The target was a DUF4365 domain-containing protein from Actinomycetes, possibly a single domain of it.

Target sequence: MTKSAGEHWVCSVLASAGWGAALTRDGLERTDILAVRADGTRRMIEVQVKAASPMPRPNWRCGTKTQLPSLSDREWFVFVALDPTPGQAPTSYVVPRDHVWAAAWMEHQAWLTEPGVPPGKRNTGFDQARVYAPTWEGYRDAWDLLEQPTSQCPVRLPQAWRAWVDDPRVGLPPGHPWGDGLPDWQAVEGP

Starting minibinder, 63 residues: MLSLSELQDLAEEAKKKPEEVAKKLGVENDEDEIFNALKEAGLKNPNITEKEADEVARIFISQ

Here is the predicted structure of the unmutated complex.
Amino acid sequence: MTKSAGEHWVCSVLASAGWGAALTRDGLERTDILAVRADGTRRMIEVQVKAASPMPRPNWRCGTKTQLPSLSDREWFVFVALDPTPGQAPTSYVVPRDHVWAAAWMEHQAWLTEPGVPPGKRNTGFDQARVYAPTWEGYRDAWDLLEQPTSQCPVRLPQAWRAWVDDPRVGLPPGHPWGDGLPDWQAVEGP
Amino acid sequence: MLSLSELQDLAEEAKKKPEEVAKKLGVENDEDEIFNALKEAGLKNPNITEKEADEVARIFISQ
Repeated sequence: MTKSAGEHWVCSVLASAGWGAALTRDGLERTDILAVRADGTRRMIEVQVKAASPMPRPNWRCGTKTQLPSLSDREWFVFVALDPTPGQAPTSYVVPRDHVWAAAWMEHQAWLTEPGVPPGKRNTGFDQARVYAPTWEGYRDAWDLLEQPTSQCPVRLPQAWRAWVDDPRVGLPPGHPWGDGLPDWQAVEGP
Repeated sequence: MLSLSELQDLAEEAKKKPEEVAKKLGVENDEDEIFNALKEAGLKNPNITEKEADEVARIFISQ
């Protein structure tokens, strides 16, 4: 129910934004929606949808399958927080796959290594990493990001996380492309 | 309203008997539903901080 509601919402927004969108059949692990620009370019994107049921503090499990590297510059996630009121539009966050990989890993790594926590007290593995809605705030309704390849997107993660990139306590996930060159960090404050 | 120790016990029970705890919490037997229900139950108690409620919910998914 939640997944289907999220997918149909995203398809609706993509259609209104000029994409021809199709839901994939079961068995395609990385992609829930394939979309093609309805203009002459025929640009394609692959979208995975992660929807959260209505709750005060929306969050999504972004485990090791979510932390997989991109295979192209066309791979996106849309995180959806469903509204508890029927008929109210969900909140959407449009995030490049490699940004999701970094965010999930960094949020979990920062939690594991939080100063003052006794060694061994936090033992939850990276497959159980969770990303909370405030982490995605800069990506709220960022459908405009889809107009460019994912590799050209600025980072819209929280400003405080920029320091984590260089902090030996946190850093970046091993092998992440940002290790070869960090994009502009353009955190966006919420309303 | 559950105390912190009662919530910790419930989270440990959820590791062993997730269906029973899901029923107690009024949610489906789903990892995300149980995780979030445990956290929200903690947040209903004004004597429990958000950090403590998060730690309780993470007991359920710990190794």

The target's site was rich in arginine (R57, R61, R122, R130), with nonpolar surface at M55, P56, W111 and Y132. The binder faced it with helices 3 and 4. All structures and outcomes here were computed rather than measured, each effect reflecting a model's assessment of the predicted interface.

## Mutant 1: N36Y, L43I

In helix 3, binder N36 lay against target M55 and hydrogen-bonded to N59, while binder L43 rested on target R57. The mutant ranked worse than the start and was dropped. It could not be placed reliably, so no contacts explained the loss or singled out either edit.

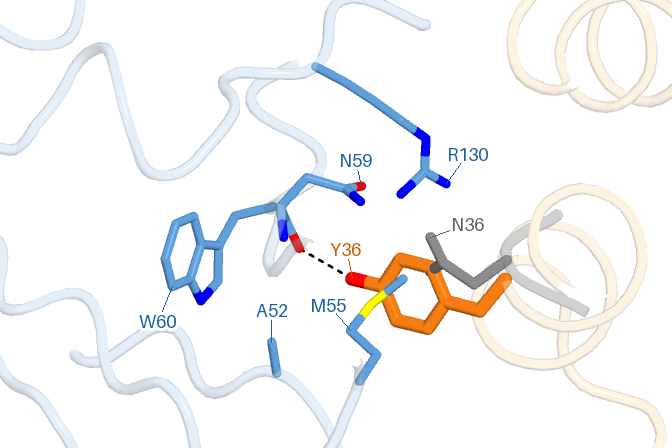
N36Y with target M55, N59 and R130; the old side chain is gray, the new one orange and target residues blue. Dashes in these pictures mark polar contacts in a single prediction; the text goes by what most predictions agree on, which may be fewer bonds.

## Mutant 2: D54E, Q63K

Binder D54, in helix 4, hydrogen-bonded to target Y132, and the terminal Q63 grazed target N123 and G125. Computed binding held level, and neither edit was kept. E54 retained the bond and added packing on Y132, while K63 brushed N123. Gains elsewhere, at target E114 and H108, may have offset the lost salt bridge between binder E50 and target R57.

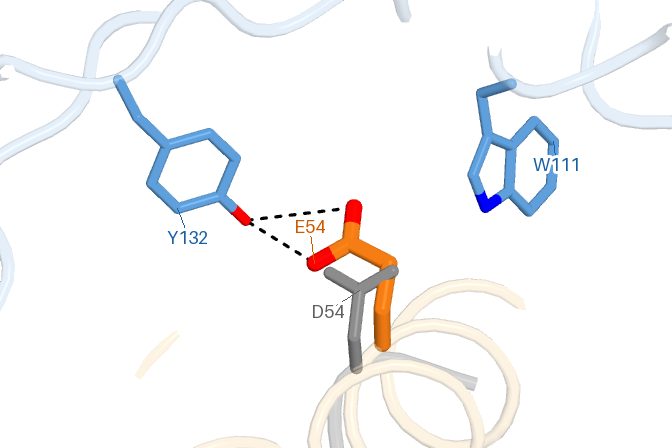
D54E with target W111 and Y132.

## Mutant 3: I61T

Binder I61, at the end of helix 4, sat against target T124 and Q128. The modelled interaction got stronger, and I61T entered the working design. T61 packed against Q128 alone. A smaller side chain may suit this polar loop.

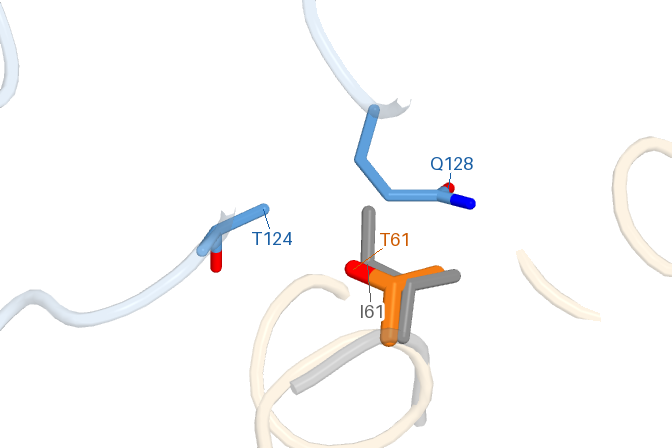
I61T beside target T124 and Q128.

## Mutant 4: T61V

This edit replaced the hydroxyl of binder T61, which touched target Q128, with a methyl group. The ranking hardly moved, so threonine stayed. V61 made the same contact, suggesting that the hydroxyl mattered little in this background.

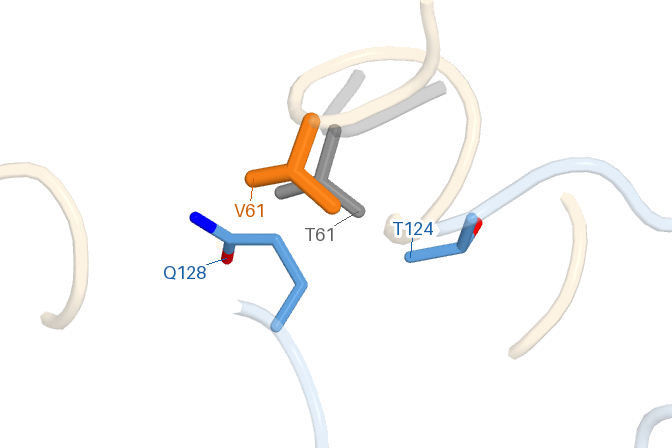
T61V beside target T124 and Q128.

## Mutant 5: D32Y, K51H

Binder D32 (helix 3) formed a salt bridge with target R130, as binder K51 (helix 4) did with target E114. The mutant was predicted to bind far worse and was discarded. Its placement was too uncertain to read contacts from. Removing the charge pairs was a plausible cause, but the edits' shares could not be separated.

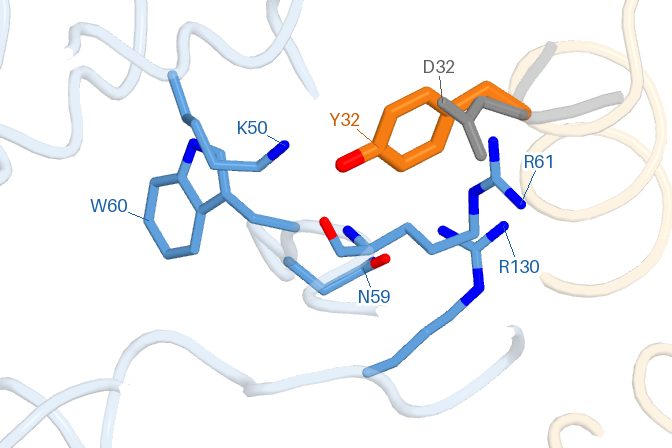
D32Y, overlaid on the earlier design's pose, with target N59, R61 and R130.

## Mutant 6: I59G

Binder I59, in helix 4, had no consistent contact with the target. Computed binding went up, and I59G was carried forward. G59 only skimmed target T124, but binder D54 gained packing on target Y132, and binder E55 on target W111 and K121. Binder E31 lost a hydrogen bond to target Q128. Although glycine usually destabilizes helices, removing bulk may have let this one settle against the target.

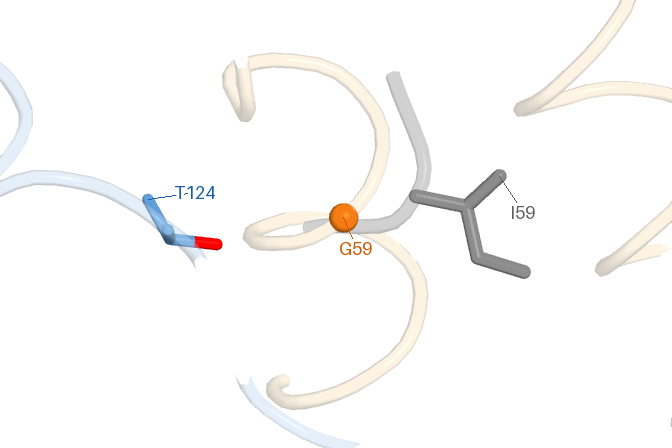
I59G near target T124.

## Mutant 7: A37G, K39L

In helix 3, binder A37 lacked a regular target partner, and K39 hydrogen-bonded to target Y132. The pair ranked better, and both edits joined the working design. G37 stayed off the interface, whereas L39 packed against target M55 and Y132. Binder E40 gained contact with M55 but lost its salt bridge to target R57, and binder E55 lost its recent packing. Leucine probably suited this nonpolar patch better than lysine, though neither edit was tested alone.

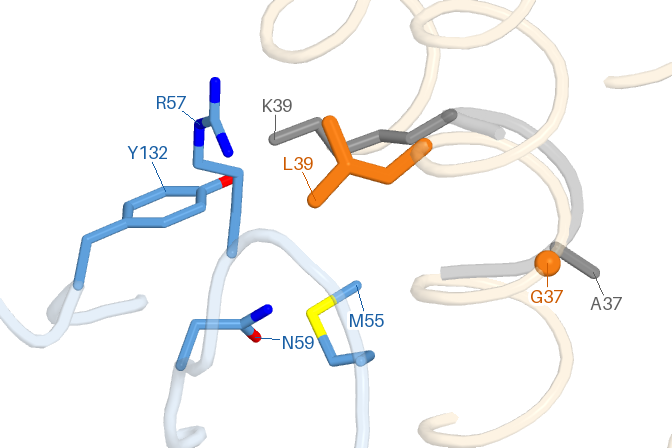
K39L and A37G with target M55, R57, N59 and Y132.

## Mutant 8: E31L, L39I

Binder E31, in helix 3, formed a salt bridge with target R61, and binder L39 covered target M55 and Y132. With these edits the modelled interaction got weaker, so the working design stood. L31 still touched R61 but could not pair with its charge, I39 lost steady target contact, and binder E40 came off M55. Either the missing charge or isoleucine's branching near the backbone could have been responsible.

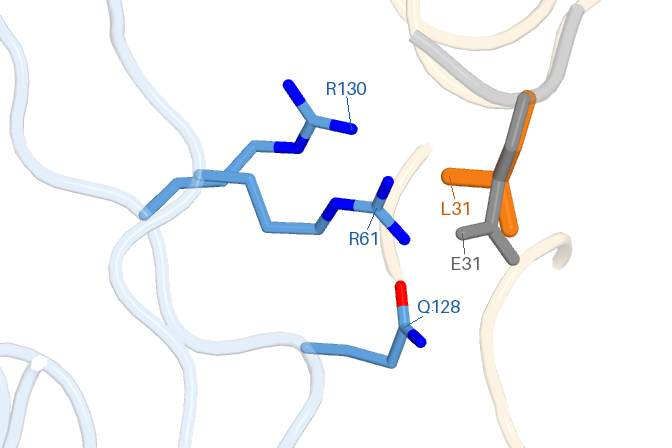
E31L with target R61, Q128 and R130.

## Mutant 9: T61V

Binder T61, still against target Q128, was changed to valine again, now alongside I59G, A37G and K39L. This time the mutant ranked worse, and T61 remained. V61 kept the Q128 contact, while binder D32 lost a salt bridge it had acquired with target R61. The local contacts did not explain the result, and the preference for threonine apparently depended on the background.

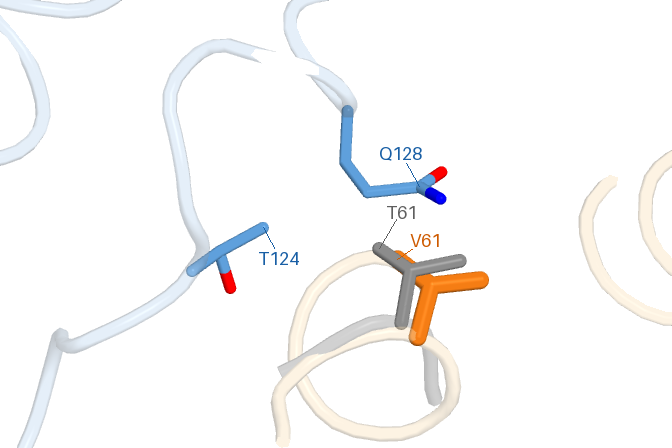
T61V with target T124 and Q128.

## Mutant 10: D32R, Q63T

Binder D32 paired with target R61 and R130, and binder Q63 made a backbone hydrogen bond to target N123. Computed binding went down sharply, and the edits were dropped. R32 only grazed target N59, W60 and R61, and T63 had no lasting contact. Repulsion from the target's arginines seemed likely, although this mutant alone could not establish it.

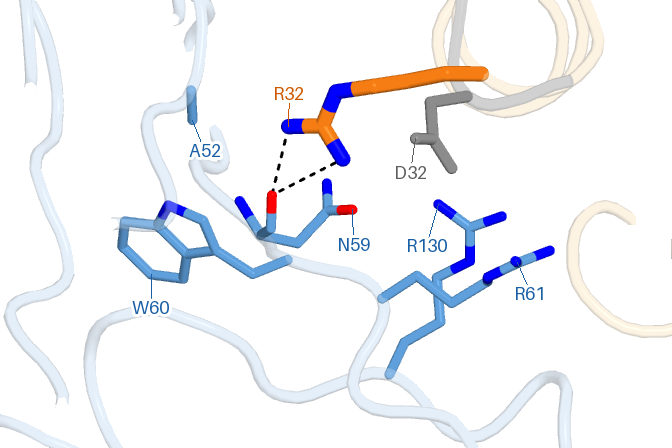
D32R among target N59, W60, R61 and R130.

## Mutant 11: E33K

Binder E33, in helix 3, made glancing contact with target S53. The charge reversal was predicted to bind about as well and was not adopted. K33 brushed S53 too, consistent with a peripheral position. Binder D32 again lost its bridge to target R61, so that loss alone probably did not explain mutant 9.

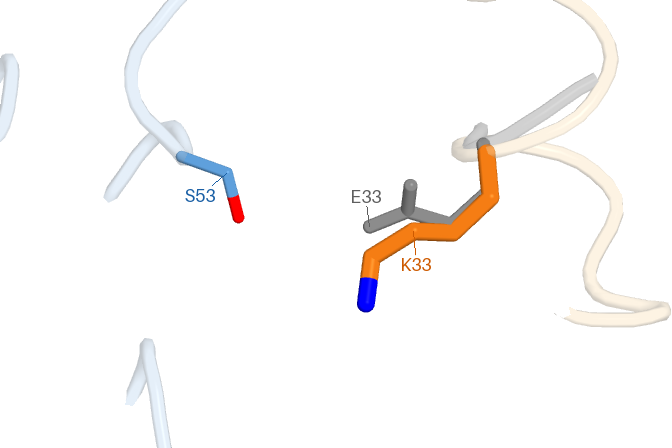
E33K near target S53.

## Mutant 12: N47E

Binder N47 sat in a loop without a steady target partner. The ranking was essentially unchanged, and asparagine stayed. E47 found no partner either, presumably lying too far from the basic site for its charge to help.

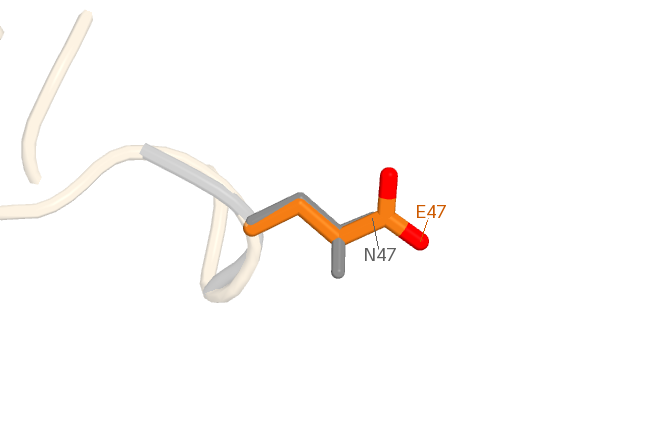
N47E, with no target residue near enough to draw.

## Mutant 13: Q63D

Binder Q63 held target N123 through a backbone hydrogen bond. Aspartate left the modelled interaction much as it was and was not kept. D63 preserved the bond, which appeared not to require glutamine.

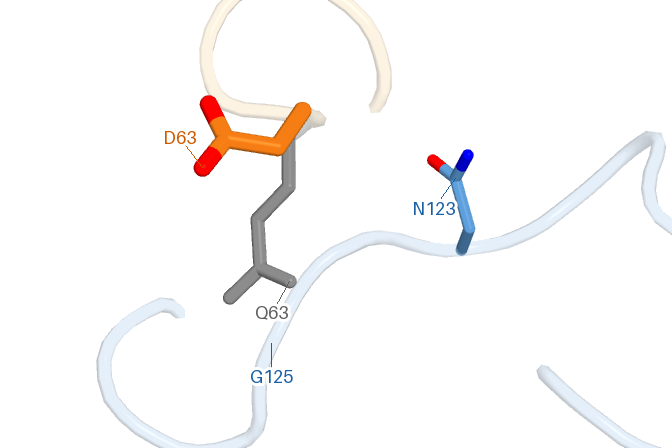
Q63D with target N123 and G125.

## Mutant 14: R58K, S62K

Binder R58, in helix 4, leaned on target W111 and made a backbone hydrogen bond to T124. In the binder's tail, S62 touched target N123 and T124. The mutant ranked about the same and was set aside. K58 retained arginine's contacts, perhaps because lysine also offers the tryptophan a long, positively charged side chain. K62 kept only the N123 contact.

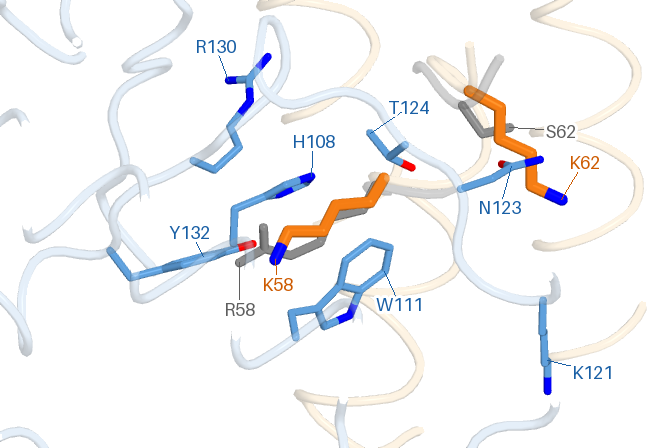
R58K and S62K with target W111, N123, T124 and their neighbours.

## Mutant 15: Q63T

Binder Q63, with its backbone bond to target N123, was now changed to threonine on its own. Computed binding stayed level, and glutamine was retained. T63 merely skimmed N123, so the bond seemed dispensable. This pointed to D32R as the main cause of the drop in mutant 10.

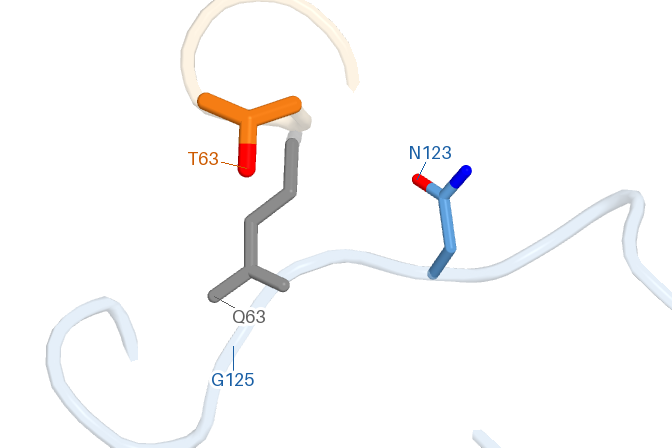
Q63T with target N123 and G125.

## Mutant 16: D32G

This edit removed the binder carboxylate that bridged target R61 and R130. The modelled interaction got much weaker, and D32 stayed. G32 had only a marginal contact with R130. Losing the salt bridges, even without added bulk or positive charge, was the likely reason, though glycine may also have loosened helix 3.

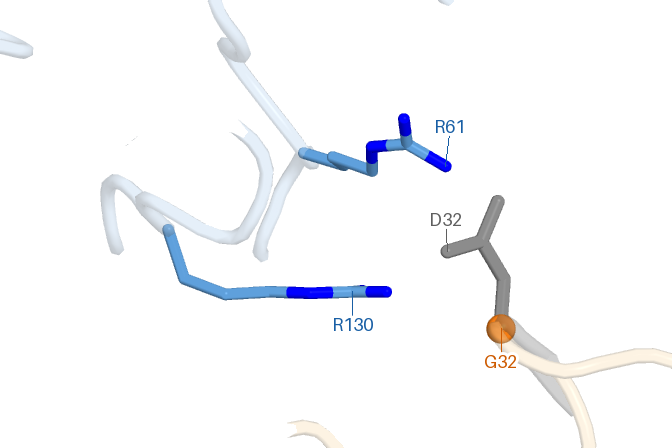
D32G with target R61 and R130.

## Final design

The best design was mutant 7, carrying A37G, K39L, I59G and I61T. It ranked far better than the start, and its interface was predicted with confidence.

Final sequence: MLSLSELQDLAEEAKKKPEEVAKKLGVENDEDEIFNGLLEAGLKNPNITEKEADEVARGFTSQ

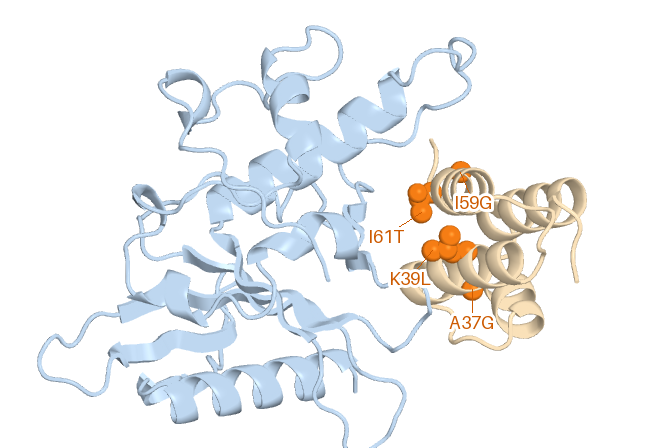
The final complex, with the target pale blue, the binder pale orange and side chains that differ from the start as orange spheres.

## What the target wanted

The predictions most clearly favored aspartate at binder position 32, facing target R61 and R130. They also favored E31 against target R61 and leucine at 39 on target M55 and Y132, though both were tested only in paired edits. At the end of helix 4, the smaller G59 and T61 were preferred to isoleucine.

Binder F35, N36 and L43 packed against target R130, M55 and R57, respectively. Binder E50 and E55 met basic target residues, and K51 met target E114, but none of these positions was tested alone. In paired edits, binder position 54 accepted either acid beside target Y132, and 58 accepted arginine or lysine on target W111. Edits at binder 33, 47, 62 and 63 made little difference.

The predictions argued against combining N36Y with L43I or E31L with L39I, against valine at 61 in the final background, and above all against removing or reversing the negative charge at binder position 32.